Q: The target is a type II toxin-antitoxin system HigB family toxin from Bacteria, and the binder is an antibody Fv.

Target sequence: MRVIAKKILRDFWESHADCEQQLKAWFQEANKAEWKNPNEIKQEYPSASILNGNRIVFNIKGNNYRLIVKINYDYQMIWIRFIGTHSEYDKINATEI

Starting binder, heavy chain (H:) and light chain (L:): VH: QVQLVQSGAEVKKPGSSVKVSCKASGGSFSKLLLSWVRQAPGQGLEWMGWIIPYDGTTNYAQKFQGRVIITADESSNTAYMELNSLKSEDTAVYYCAKDAVDDYLIADPSDLGGFDIWGQGTMVTVSS VL: DIVLTQTPLSLPVSLGDQASISCRSSQSLLTSEGITSLHWYLQKPGQSPKLLIYKVSNRASGVPDRFSGSGSGTDFTLKISRVEAEDLGVYFCSQLWRGLRTTFGAGTKLELK

Structures and outcomes here are all computed, from models of the interface, and no binding has been measured. Residues are numbered sequentially along each chain. The first variant is H:Tyr104His, in CDR-H3. How does it compare with the starting design?

A: H:Tyr104 packs against target Ile4 and Trp79, and its backbone hydrogen-bonds to Trp79. The His variant underperforms the parent in silico, so Tyr stays. The backbone bond survives, but the packing on both target residues is gone. The likely reason is that His is smaller and more polar, a weaker partner for a greasy patch.

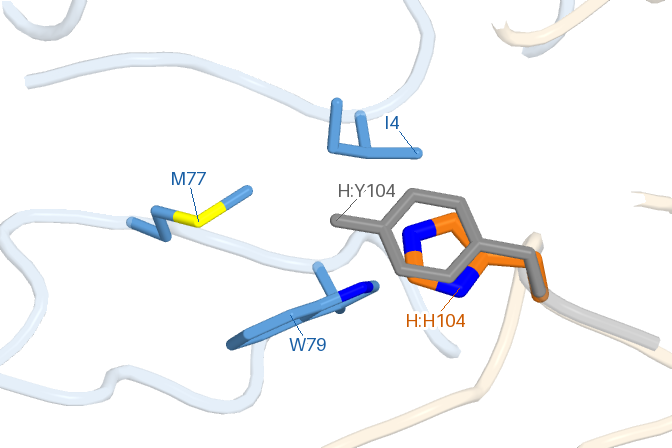
H:Tyr104His beside target Ile4, Met77 and Trp79, with the old side chain in gray, the new one in orange and the target's residues in blue. Here and below, any dashes link polar atoms that lie close in one sampled model; the text goes by what most predictions agree on, which may be fewer bonds.

Q: Next is H:Tyr54Leu, in CDR-H2. What is at stake there?

A: H:Tyr54 lies over target Ala5, Lys7 and Ile8. With Leu in its place, the variant underperforms in silico and the parent is unchanged. The model gives no pose for Leu54 that can be trusted, so its contacts can't be compared. One plausible factor is that Leu lacks the aromatic ring and hydroxyl Tyr offers to this mixed surface.

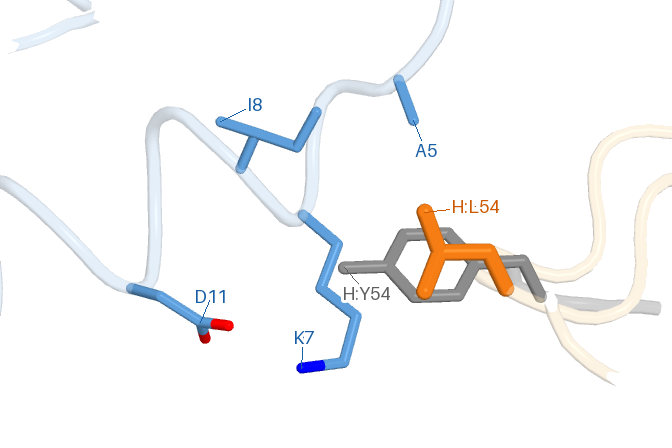
H:Tyr54Leu near target Ala5, Lys7, Ile8 and Asp11.

Q: Moving to the light chain, what about L:Ser37Asn in CDR-L1?

A: L:Ser37 sits at the edge of the interface, with only slight contact to target Tyr75. The Asn variant outperforms the parent in silico and becomes the new parent. Asn37 now forms a hydrogen bond with Tyr75. Its longer, polar side chain probably reaches a partner that Ser could not.

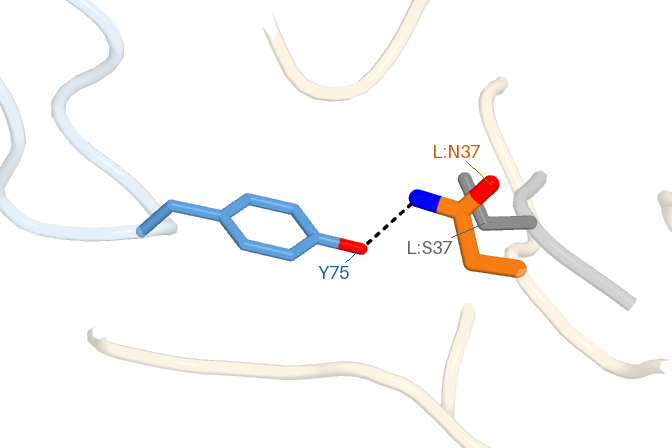
L:Ser37Asn beside target Tyr75.

Q: On that parent, H:Thr57Asp changes CDR-H2. What does the old residue do, and what follows?

A: H:Thr57 makes little contact with target Arg2. Asp at this position outperforms the parent in silico, and the mutation is carried forward. Asp57 forms a salt bridge with Arg2, a natural match of opposite charges. L:Arg98 also gains contacts with target Asp74 and Tyr75 in the new model, so the gain may not come from the salt bridge alone.

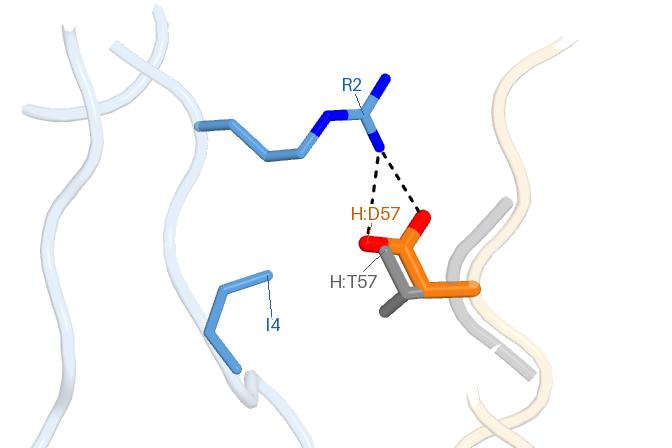
H:Thr57Asp near target Arg2 and Ile4.

Q: Two residues along, H:Asn59Gln keeps the amide but lengthens the side chain. Does the length matter?

A: H:Asn59 packs against target Arg2. The Gln variant performs on a par with the parent in silico, so Asn is retained. Gln59 has little contact with Arg2, which suggests that this packing contributes little to the predicted result.

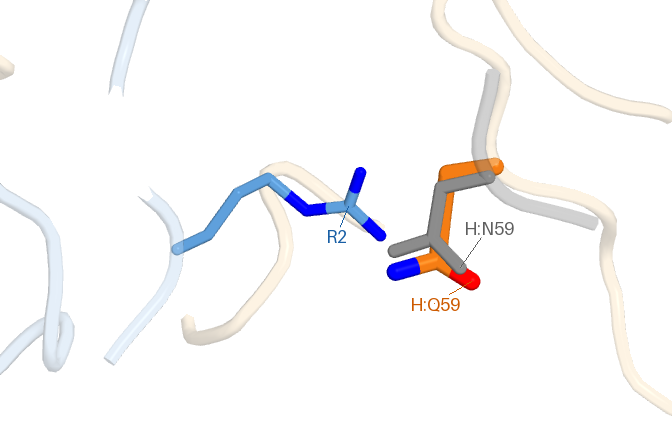
H:Asn59Gln beside target Arg2.

Q: In CDR-L3, L:Leu96Ile swaps one greasy side chain for another. What happens?

A: The contact listed for L:Leu96 is a hydrogen bond from its backbone to target Tyr75. The variant is level with the parent in silico, and Leu stays. Ile96 keeps the same backbone bond. Since the two side chains are alike in size and greasiness, a neutral result is unsurprising.

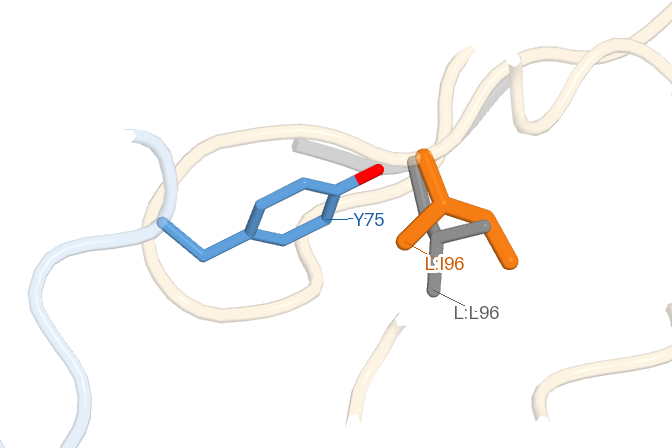
L:Leu96Ile beside target Tyr75.

Q: L:Asn37Asp revisits the CDR-L1 position, adding a negative charge. How does Asp compare with Asn?

A: L:Asn37 hydrogen-bonds to target Tyr75. The Asp variant shows no clear change in silico, and Asn remains. Asp37 still makes that bond, so either side chain appears able to serve here. Several contacts elsewhere shift, some gained and some lost, with no net effect on the prediction.

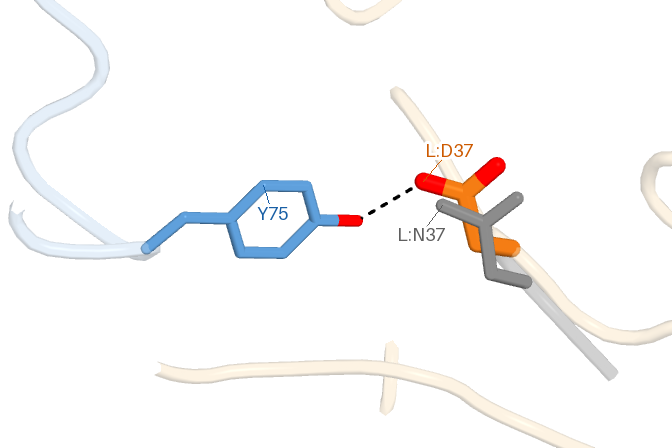
L:Asn37Asp beside target Tyr75.

Q: H:Asp57Ile puts a greasy side chain where the parent has its CDR-H2 acid. What is the effect?

A: H:Asp57 holds a salt bridge with target Arg2. The Ile variant underperforms by a wide margin in silico, and Asp stays. Ile57 does pack against Arg2 and Ile4, but the salt bridge is gone, and H:Trp50 no longer packs on Arg2. Greasy contact seems a poor substitute for a negative charge beside Arg2.

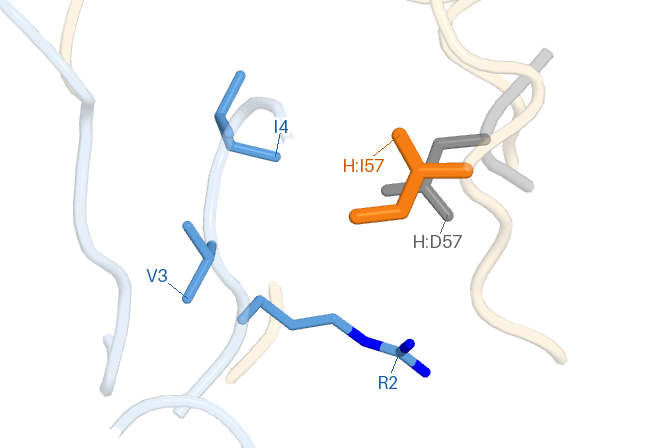
H:Asp57Ile near target Arg2, Val3 and Ile4.

Q: H:Pro109Gly strips a side chain from CDR-H3. What does Pro contribute, and what does Gly do?

A: H:Pro109 packs against target Asn72, Tyr75 and Trp79. The Gly variant outperforms the parent in silico and becomes the new parent, even though Gly109 has only slight contact with those three residues. Other contacts rearrange: H:Asn59 gains a hydrogen bond to Arg2, and L:Arg98 swaps its contacts with Asp74 and Tyr75 for a salt bridge with target Glu34. Gly's flexibility may help the loop settle, but the contacts don't settle the cause.

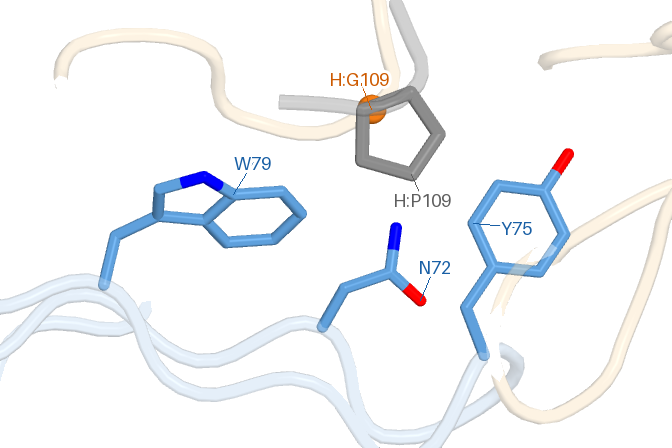
H:Pro109Gly near target Asn72, Tyr75 and Trp79.

Q: With Gly109 in the parent, L:Leu100Arg brings a positive charge into CDR-L3. What does Leu do there?

A: L:Leu100 packs against target Tyr75 and Met77. Replacing it with Arg makes the variant underperform heavily in silico, so Leu stays. Arg100 has no lasting contact with the target, and H:Asn59 loses its contacts with Arg2. A long, charged side chain is probably a poor fit for a spot that offers greasy and aromatic partners.

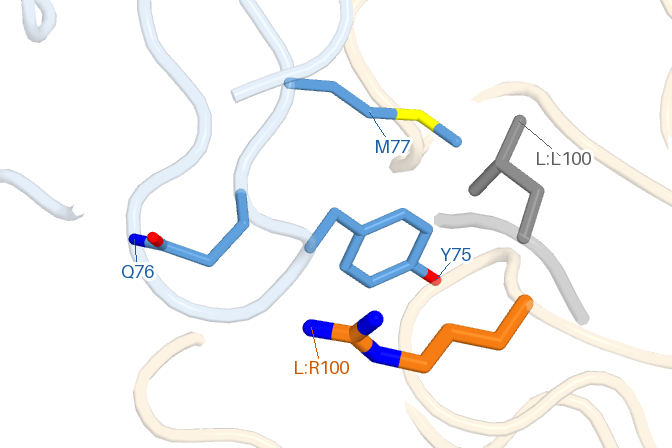
L:Leu100Arg near target Tyr75, Gln76 and Met77.

Q: L:Trp97Thr replaces a large aromatic residue in the same loop with a small polar one. What changes?

A: L:Trp97 packs on target Asp74 and Tyr75, and its side chain hydrogen-bonds to the backbone of Asp74. The Thr variant underperforms in silico, and Trp is kept. Thr97 retains only a slight contact with Tyr75. It is likely too small to replace the broad surface of Trp.

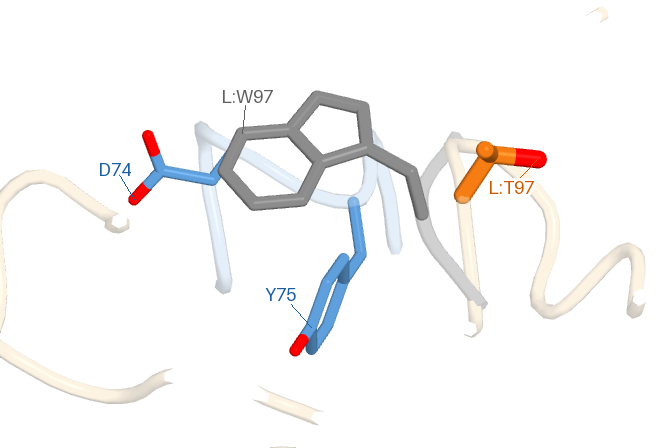
L:Trp97Thr beside target Asp74 and Tyr75.

Q: L:Gly99Arg goes the other way, from no side chain to a long, charged one. Is it tolerated?

A: L:Gly99 pairs with target Tyr75, backbone to backbone. The Arg variant roughly matches the parent in silico, and Gly remains. The backbone pairing persists, which may explain the tolerance. Against that, Arg99 lies near target Arg2, a like charge, and H:Asn59 loses its hydrogen bond to Arg2.

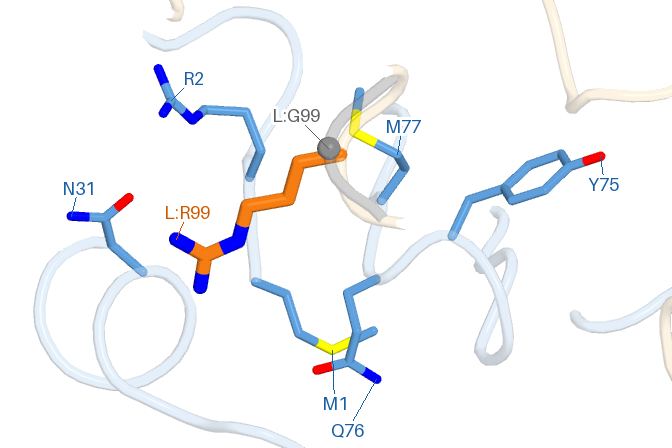
L:Gly99Arg near target Met1, Arg2, Asn31, Tyr75, Gln76 and Met77.

Q: Next door, L:Arg98Pro removes a positive charge. What does Arg98 hold on to?

A: L:Arg98 forms a salt bridge with target Glu34 and packs against Gln76. With Pro, the variant falls far below the parent in silico, so Arg stays. Pro98 makes no lasting target contact, and the neighboring L:Gly99 loses its backbone pairing with Tyr75. Pro has no charge to offer Glu34, and its rigid ring may also disturb the loop.

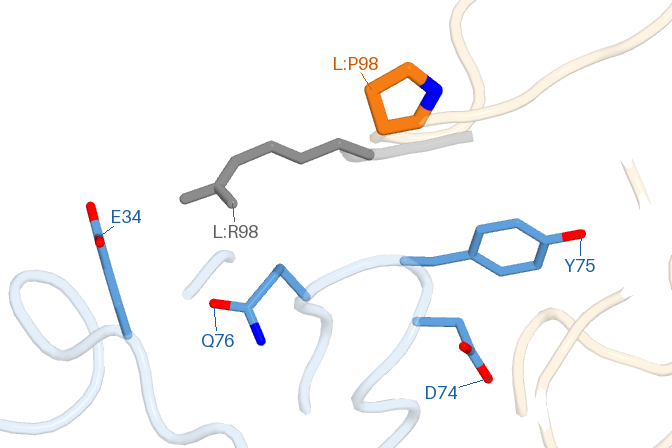
L:Arg98Pro near target Glu34, Asp74, Tyr75 and Gln76.

Q: L:Ile35Val trims a little bulk from CDR-L1. Does that register?

A: L:Ile35 has only a glancing contact with target Tyr75. The Val variant is indistinguishable from the parent in silico, and Ile stays. Val35 has no steady contact with the target. Little was there to lose, and the two side chains are close relatives.

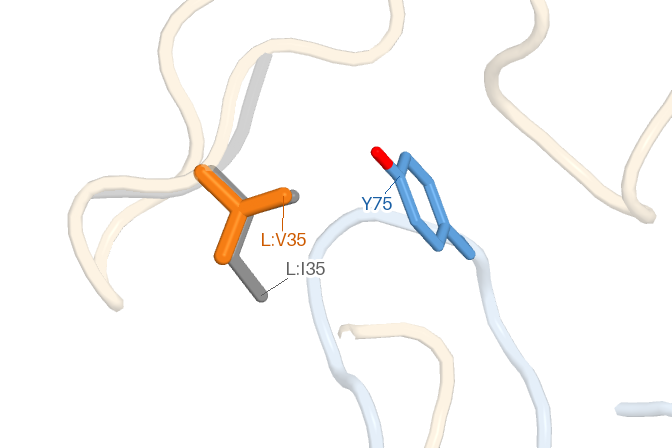
L:Ile35Val beside target Tyr75.

Q: H:Leu112Lys lies in CDR-H3. Which target residues does Leu112 touch?

A: None steadily. Even so, the Lys variant underperforms severely in silico, and Leu stays. Lys112 doesn't touch the target either, but H:Tyr104 loses its packing on target Ile4 and Trp79. Leu112 may support the loop from within, a role in which a charged side chain would fit badly.

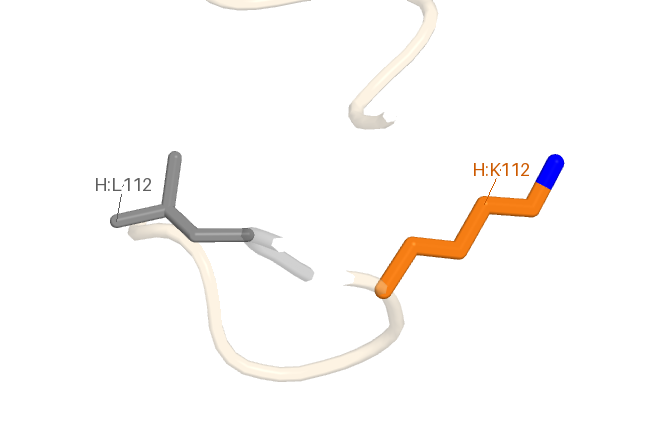
H:Leu112Lys, with the old binder laid onto the new pose and no target residue close enough to be drawn.

Q: The last variant, L:Trp97Arg, tests a positive charge near target Asp74. How does it fare?

A: In the parent, L:Trp97 packs on Asp74 and Tyr75 and hydrogen-bonds to the backbone of Asp74. The Arg variant underperforms in silico, and Trp stays. Arg97 gains a salt bridge with Asp74 and still packs on Tyr75, yet this doesn't make up for losing Trp. The aromatic bulk probably matters more here than the added charge.

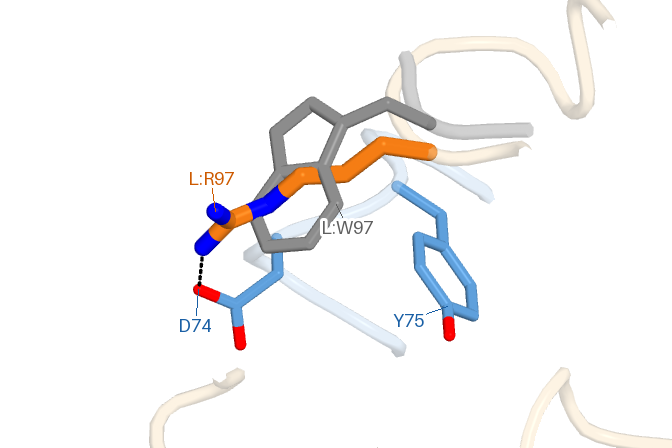
L:Trp97Arg beside target Asp74 and Tyr75.

Q: Which design stands at the end?

A: The best is the parent carrying L:Ser37Asn + H:Thr57Asp + H:Pro109Gly, which outperforms the starting design by a wide margin in silico.

Final binder: VH: QVQLVQSGAEVKKPGSSVKVSCKASGGSFSKLLLSWVRQAPGQGLEWMGWIIPYDGDTNYAQKFQGRVIITADESSNTAYMELNSLKSEDTAVYYCAKDAVDDYLIADGSDLGGFDIWGQGTMVTVSS VL: DIVLTQTPLSLPVSLGDQASISCRSSQSLLTSEGITNLHWYLQKPGQSPKLLIYKVSNRASGVPDRFSGSGSGTDFTLKISRVEAEDLGVYFCSQLWRGLRTTFGAGTKLELK

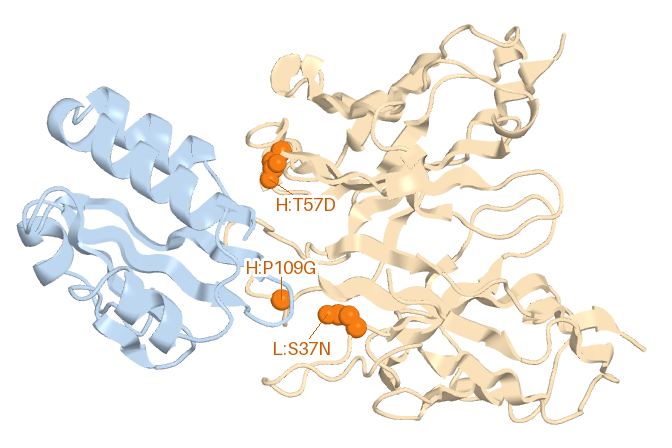
The whole final complex, with the target in pale blue, the binder in pale orange and the side chains that differ from the start as orange spheres.

Q: What, then, does this target want from a binder?

A: The predictions favor matching each patch of the target in kind. Around target Ile4 and Trp79, they favor an aromatic residue at H:104, and Tyr over Leu at H:54. Beside Arg2, they favor an acid at H:57; neutral Thr does less well there, and greasy Ile much worse.

Around Tyr75, they favor a polar side chain able to hydrogen-bond at L:37, where Asn and Asp do equally well, a large aromatic at L:97 and a greasy residue at L:100. L:98 appears to need Arg, which can reach Glu34, though the failure of Pro may also reflect a disturbed loop.

The changes to avoid are a charge at L:100 or at H:112, which matters without touching the target. H:59, L:35, L:96 and L:99 tolerate the single swaps tried. Gly at H:109 is favored over Pro, for reasons the contacts leave open.